The target was a GST C-terminal domain-containing protein from Pseudomonadota, and the sequence used may represent only one domain of it.

Target sequence: MAPDSNTRTETLNWLFWQMGAGPLLGGGFGHFYAYAPEKIEYAIDRYAMEAKRQLDVLDRQLGEHRFVAGADYTIADMAIWPWYGQVVLNQVYGAAEFLDAKSYANVMRWAEEIAARPAVRRGRRVNKVMGPPEEQLAERHSAADFD

The site was largely helical. It comprised target L15 and M19, a mostly nonpolar stretch from I75 to Q86, and an arginine-rich stretch from P118 to N127, with Y73 and R117 in adjoining loops. The binder was a 74-residue minibinder.

Starting binder sequence: SSEEEVEYLQEYVVYRLVMGGISGEDFLRFIEALEDFIDEVLEEHADDDDDDDEERLDRLADEVLERIRAYLAQ

In silico complex, binder last:
Amino acid sequence: MAPDSNTRTETLNWLFWQMGAGPLLGGGFGHFYAYAPEKIEYAIDRYAMEAKRQLDVLDRQLGEHRFVAGADYTIADMAIWPWYGQVVLNQVYGAAEFLDAKSYANVMRWAEEIAARPAVRRGRRVNKVMGPPEEQLAERHSAADFD
Amino acid sequence: SSEEEVEYLQEYVVYRLVMGGISGEDFLRFIEALEDFIDEVLEEHADDDDDDDEERLDRLADEVLERIRAYLAQ
Repeated sequence: MAPDSNTRTETLNWLFWQMGAGPLLGGGFGHFYAYAPEKIEYAIDRYAMEAKRQLDVLDRQLGEHRFVAGADYTIADMAIWPWYGQVVLNQVYGAAEFLDAKSYANVMRWAEEIAARPAVRRGRRVNKVMGPPEEQLAERHSAADFD
Repeated sequence: SSEEEVEYLQEYVVYRLVMGGISGEDFLRFIEALEDFIDEVLEEHADDDDDDDEERLDRLADEVLERIRAYLAQ
């Protein structure tokens, strides 16, 4: 996907980052903040700390580059945006104010730019139709099991 | 253009797979295979004369997604 070896390496590095970071955002923070049947403040705060650390990592990278792997839009952006972009735009979990998402100015710029792309708008529309409003996008299998 | 179509299909399919909860191992497998499946679907439907590019791309996107899901299930 990437046209040169440096961009390819950065693209792979950020894809690996997402694979490790994503479960802590969705399965950890998203679960305890938005979906858990009982509000456990300690758990919410601990996972919020990790979510904010992840946003800080992204914000520093996006302060130096237009896109996650550099100057070019790559599959790494495509893989990272669905959760991290939608979290800061308050499209999942309703947590943007809680996380102080607007303080991550570079993530916000990047998130808004990608949100406008036709394929992203289409994917979001399809996801809303195919399941429960907020849980379908984040924890489809987990939300269905909580009875 | 063809490049714009490929990017559209990539972006849509990746969005749907990530939101669907793809595993780390399956993630690597699909990344390696995604472009080939997109190329296959585009070639197989090169002669489609549908009257709406958005409808065409949406059908092709769903077909690519179906093939990726079947591939990952192996």

Binder helix 1 supplied most of the initial interface, helix 2 lay against target L15, F16, M19, I75 and A79, and helix 3 reached target R122. Every structure and every effect on binding described here was computed by a predictive model, and none was measured. Each candidate was made from the running best and compared with it; all mutations were in the binder.

## Candidate 1

Q10K+E11P was predicted to be severely damaging. Both helix 1 positions still touched target M78, but proline gave up the glutamate's hydrogen bond to target Y73 and its salt bridge with target R117. Proline also lacks the backbone NH that a helix needs. This made E11P the likelier cause, although it was not tested alone.

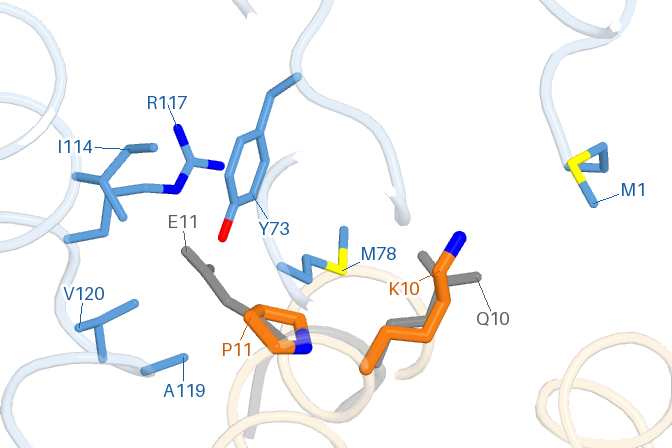
E11P and Q10K near target Y73, M78 and R117, with old side chains in gray, new ones in orange and target residues in blue. In every panel, a dashed line is a polar contact in that particular model; the text counts only contacts that most of the models share.

## Candidate 2

G24Y+E35H, in helix 2, was predicted to be strongly damaging. Where glycine had only grazed target M19, tyrosine lay against target F16 and M19, while position 35 remained peripheral. Binder I31, however, lost target I75. The bulky ring may have displaced helix 2, though a role for E35H could not be excluded.

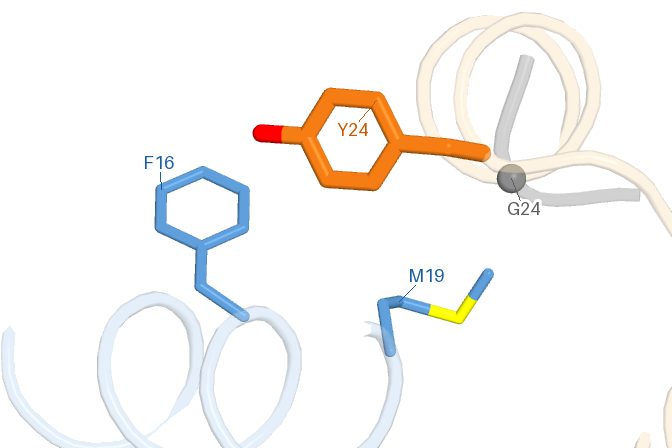
G24Y beside target F16 and M19.

## Candidate 3

The prediction for V18N+L28S was severely damaging. In helix 1, asparagine traded the valine's packing on target A79 and P82 for hydrogen bonds to target W83 and the A79 backbone. In helix 2, serine scarcely reached target F16 and M19, which leucine had covered. The new polar bonds apparently did not make up for the lost nonpolar contact.

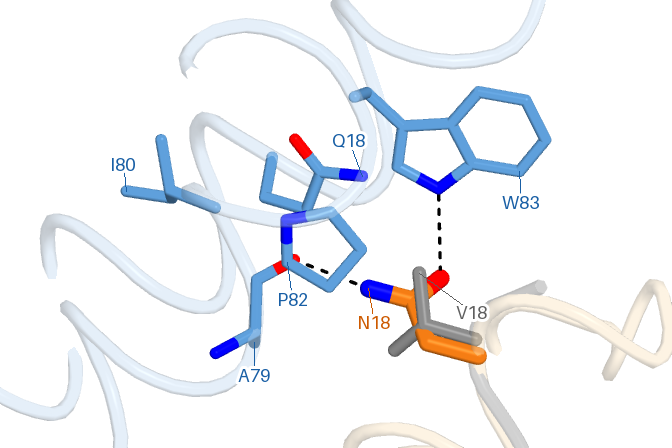
V18N with target A79, P82 and W83.

## Candidate 4

Y15F was predicted to be damaging. The helix 1 ring kept its contacts with target W81, P82, Q86, G123, R124 and N127, but without a hydroxyl it could not hydrogen-bond to Q86. New binder contacts with target R122 did not compensate, suggesting that the tyrosine contributed through its polar tip as well as its ring.

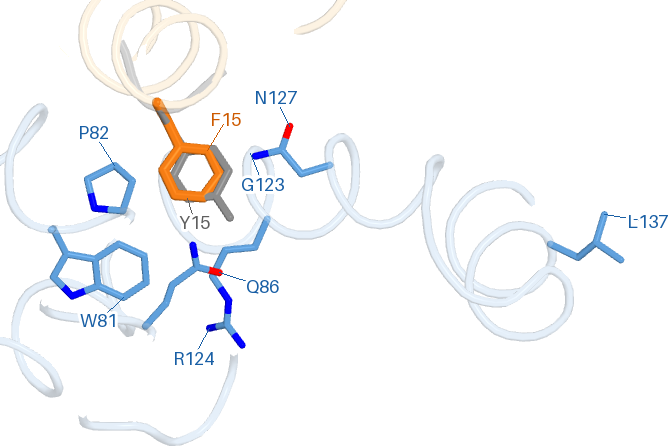
Y15F among target W81, P82, Q86, R124 and N127.

## Candidate 5

Q10I+Y12F+V14I, all in helix 1, was predicted to be highly damaging. Binder I10 stayed on target M78, binder F12 added target A119 to R122 and G123, and binder I14 kept target I75 and M78 but lost A79. Binder Y15 also lost its packing on target Q86. These modest shifts did not clearly explain so large a penalty or single out a mutation.

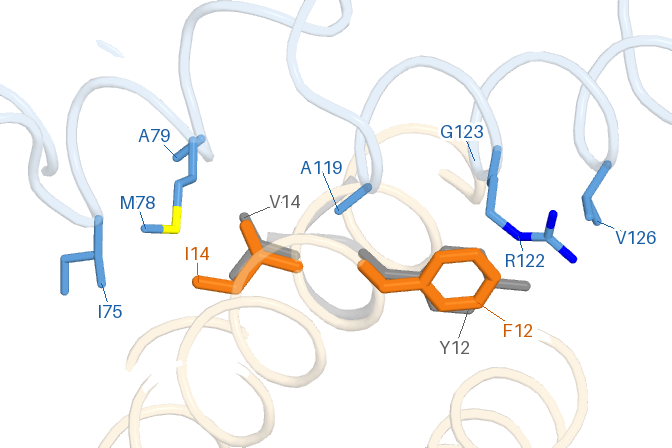
Y12F and V14I with target I75, M78, A79, A119, R122 and G123.

## Candidate 6

On its own, L28E was predicted to be damaging. The glutamate still touched target F16 but no longer M19, and the adjacent binder F27 lost target A79. A carboxylate is costly to desolvate against nonpolar side chains, so this part of helix 2 appeared to prefer a hydrophobic residue, consistent with candidate 3.

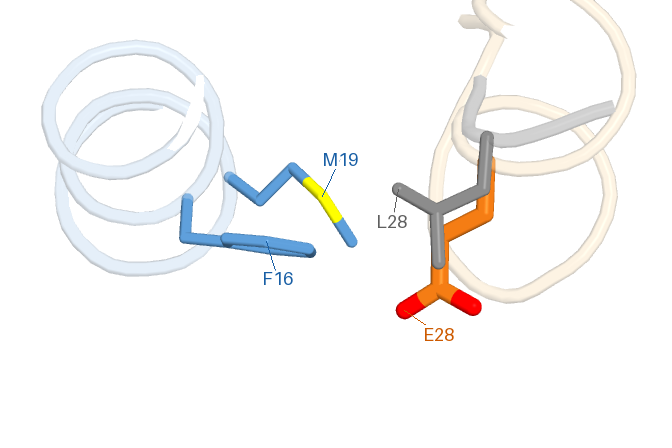
L28E facing target F16 and M19.

## Candidate 7

Y12S+L28E+E35P was predicted to be severely damaging. Serine lost the tyrosine's packing on target R122 and G123, binder E28 only brushed target F16, and binder P35 had no stable contact. The binder also shifted on the target. Since L28E alone had cost less, removing the ring, placing proline in helix 2, or both probably added to the penalty.

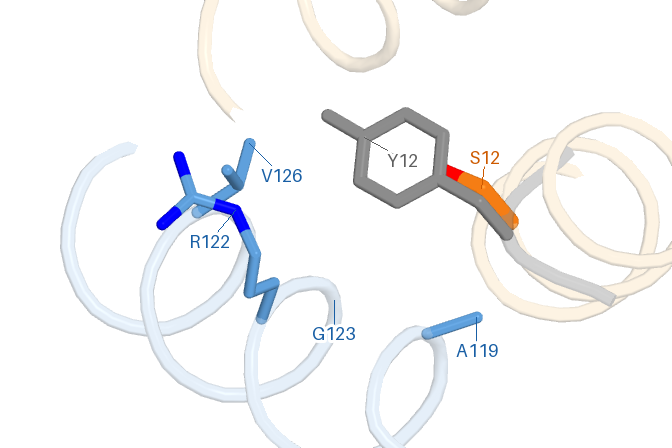
Y12S near target A119, R122 and G123.

## Candidate 8

Q10R was predicted to be advantageous and became the running best. Like glutamine, arginine packed against target M78, so the contacts did not explain the gain. Its long aliphatic stem may cover the methionine well while leaving the charge in solvent.

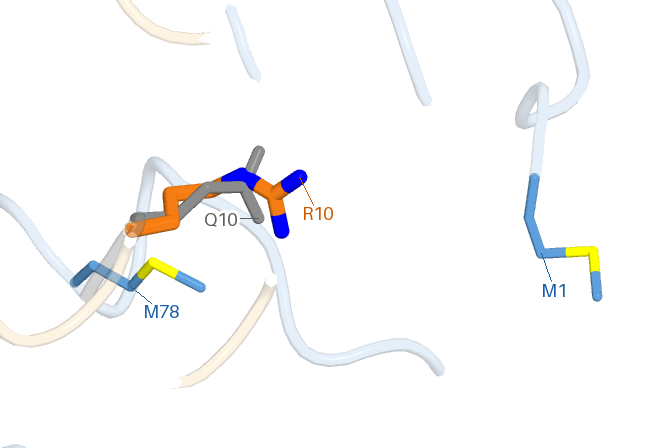
Q10R beside target M78.

## Candidate 9

E7Q+M19A was predicted to be advantageous, and both mutations joined Q10R in the running best. Binder Q7 gave up the salt bridge with target R117, and binder A19 largely withdrew from the methionine's contacts with target P82 and W83. Meanwhile, binder R16 gained target G123 and V126. At target R122, a salt bridge from binder E54 replaced bonds from binder Y12 and D62. The smaller alanine may have let helix 1 settle differently, but the effects of the two mutations could not be separated.

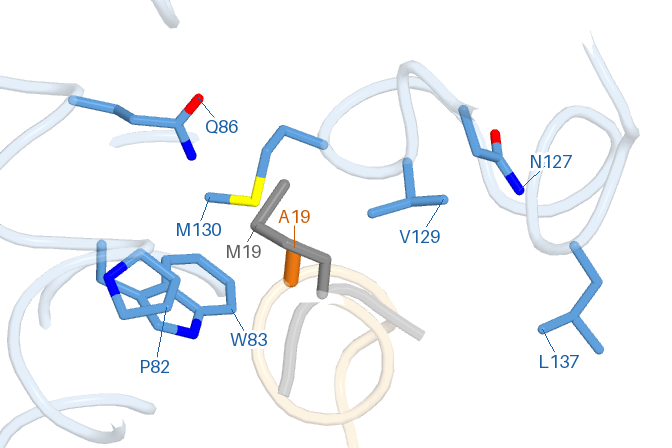
M19A near target P82, W83 and M130.

## Candidate 10

For R10Q+Y12M+Y15F, the predicted effect was strongly damaging. Binder Q10 remained on target M78, binder M12 exchanged target G123 for A119 while keeping R122, and binder F15 lost target Q86. Reversing Q10R and repeating Y15F were both expected to be unfavorable from the single mutations, so the share due to Y12M was unclear.

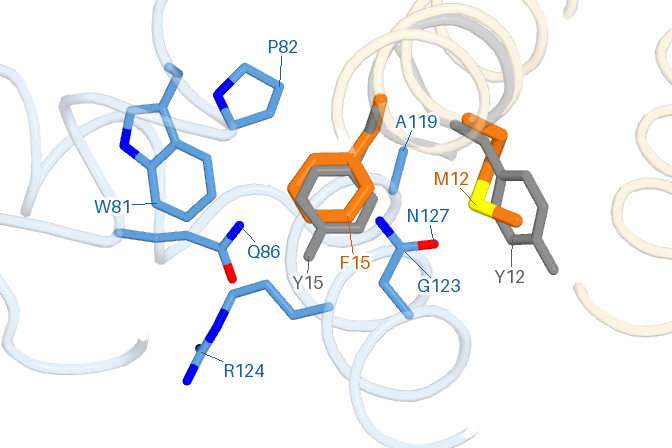
Y15F and Y12M with target P82, Q86, A119, R122 and G123.

## Candidate 11

Y8R+R10K+Y12L was predicted to be severely damaging. The binder could not be placed reliably, so no new contacts could be assigned. The replaced tyrosines had covered target P118, A119, R122 and G123. Losing both rings and bringing a positive charge toward this arginine-rich surface were plausible causes.

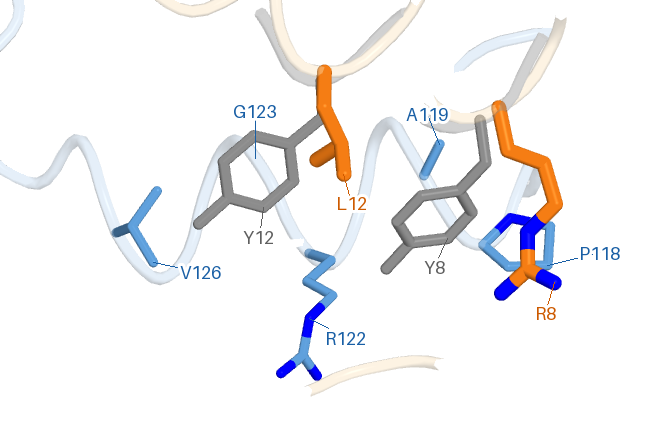
Y12L and Y8R with target P118, A119, R122 and G123.

## Candidate 12

R16N+L34Y was predicted to be highly damaging. The shorter asparagine in helix 1 kept target V126 but lost G123, while tyrosine in helix 2 packed on target I75, which leucine had only skimmed. Reduced reach at position 16 or crowding at position 34 could have been responsible.

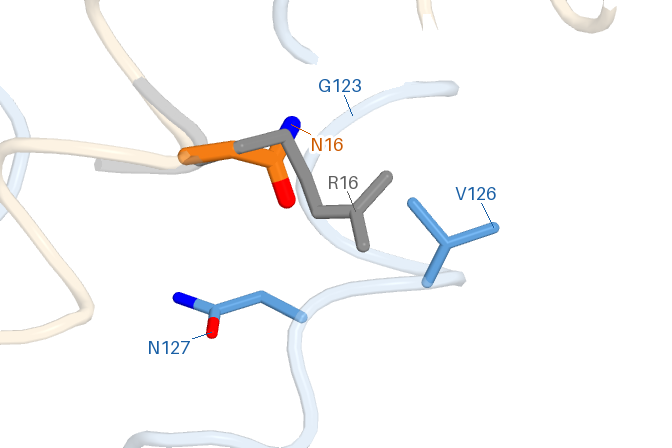
R16N near target G123, V126 and N127.

## Candidate 13

R16I+F27M+D58Y was predicted to be tolerated, with no clear change, and was not carried forward. Binder I16 preserved contact with target G123 and V126, suggesting that nonpolar packing could serve there without a charge. Binder M27 kept target M19 but lost L15 and A79. In helix 3, Y58 still lay on target R122, but the salt bridges from binder D58 and E54 disappeared. These contacts may have been dispensable, or gains and losses may have cancelled.

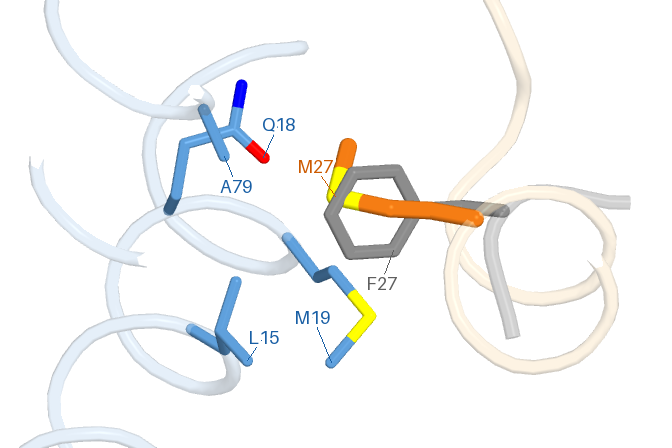
F27M with target L15, M19 and A79.

## Candidate 14

V14I+G24S+F37V was predicted to be advantageous, and all three mutations entered the running best. Binder I14 packed on target I75 and M78, releasing A79, and binder S24 made fuller contact with target M19 than glycine had. Position 37 had no stable target contact before or after. Target R122 regained its bonds to binder Y12 and D62 and lost that to binder E54. Serine may fit a space too small for tyrosine, but no mutation could be credited individually. The result also suggested that V14I alone had not caused the penalty in candidate 5.

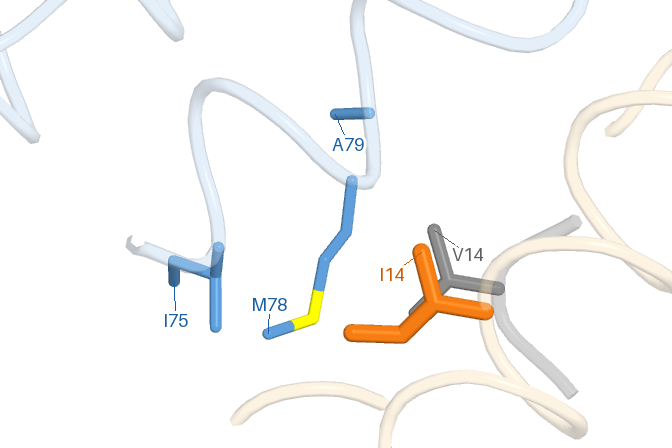
V14I beside target I75, M78 and A79.

## Candidate 15

Y8M+R10K was predicted to be strongly damaging. Methionine retained the contacts with target P118 and A119, but lysine left target M78 and only grazed I75. Binder Y12 lost its hydrogen bond to target R122, binder I14 lost target I75, and binder E11 no longer packed on target R117. Helix 1 thus appeared to loosen. Every candidate with lysine at position 10 fared poorly, though always alongside other mutations.

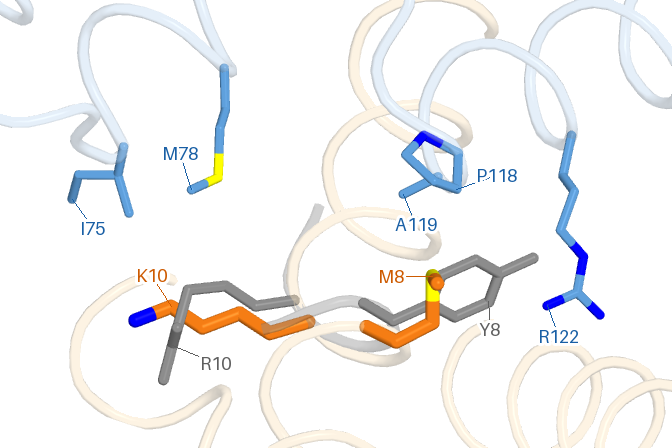
Y8M and R10K with target I75, M78, P118 and A119.

## Candidate 16

Prediction marked E11W+V18K+A19E as severely damaging. Tryptophan abandoned target Y73 and the R117 salt bridge, lying instead against target M78, W81, V120 and G123. Lysine hydrogen-bonded to target Q18 and the A79 backbone but lost P82, and binder E19 remained marginal. The binder moved, and its Y12 lost target R122. Extra bulk and charge at the center of the interface probably forced the rearrangement.

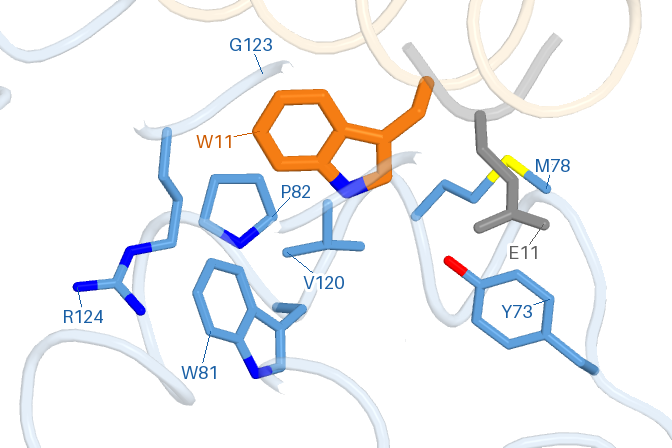
E11W among target Y73, M78, W81 and V120.

## Candidate 17

Y12M alone was predicted to be severely damaging. Methionine still touched target R122 and G123 but could not form the tyrosine's hydrogen bond to R122. Binder D62 also lost its salt bridge with that arginine, although binder E54 gained one, and binder R16 lost target G123 and N127. The ring and hydroxyl together may have held R122 in place, consistent with the poor results of candidates carrying phenylalanine, serine or leucine here.

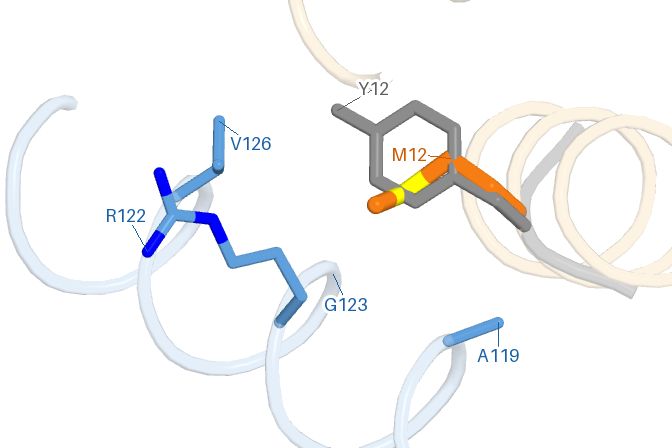
Y12M beside target R122 and G123.

## Final design and target preferences

The best design overall was candidate 14, carrying E7Q+Q10R+V14I+M19A+G24S+F37V. It was predicted to be strongly advantageous relative to the start, and its interface was modelled with confidence.

Final binder sequence: SSEEEVQYLREYVIYRLVAGGISSEDFLRFIEALEDVIDEVLEEHADDDDDDDEERLDRLADEVLERIRAYLAQ

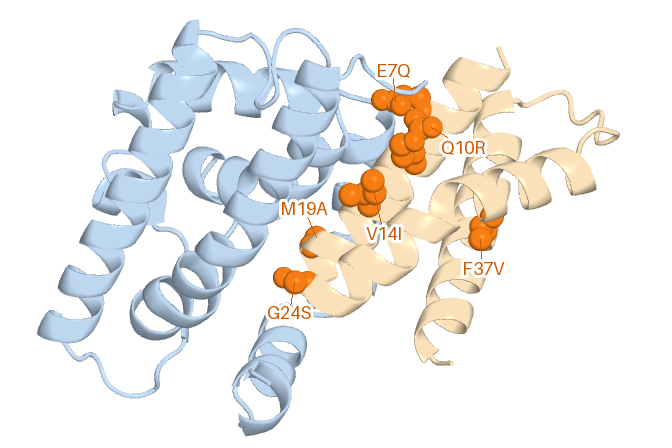
The final complex, with the target in pale blue, the binder in pale orange and side chains that differ from the start as orange spheres.

The predictions favored an interface carried by binder helix 1. Single mutations supported tyrosine at position 12 against target R122 and G123, tyrosine at position 15 with its hydroxyl on target Q86, and arginine over glutamine at position 10 on target M78. Combined mutations pointed less directly to keeping binder Y8 on target P118 and A119, binder E11 paired with target R117, and compact hydrophobic residues at positions 14 and 18 over target I75, M78, A79 and P82.

In helix 2, leucine was favored over glutamate at position 28, facing target M19. The best design had small residues at binder positions 19 and 24, while positions 7, 16, 27 and 58 accepted changes in combination. The predictions argued against replacing the interface tyrosines or putting polar side chains on the nonpolar patches and, more tentatively, against helical prolines, lysine at position 10 and large rings at positions 11 and 24.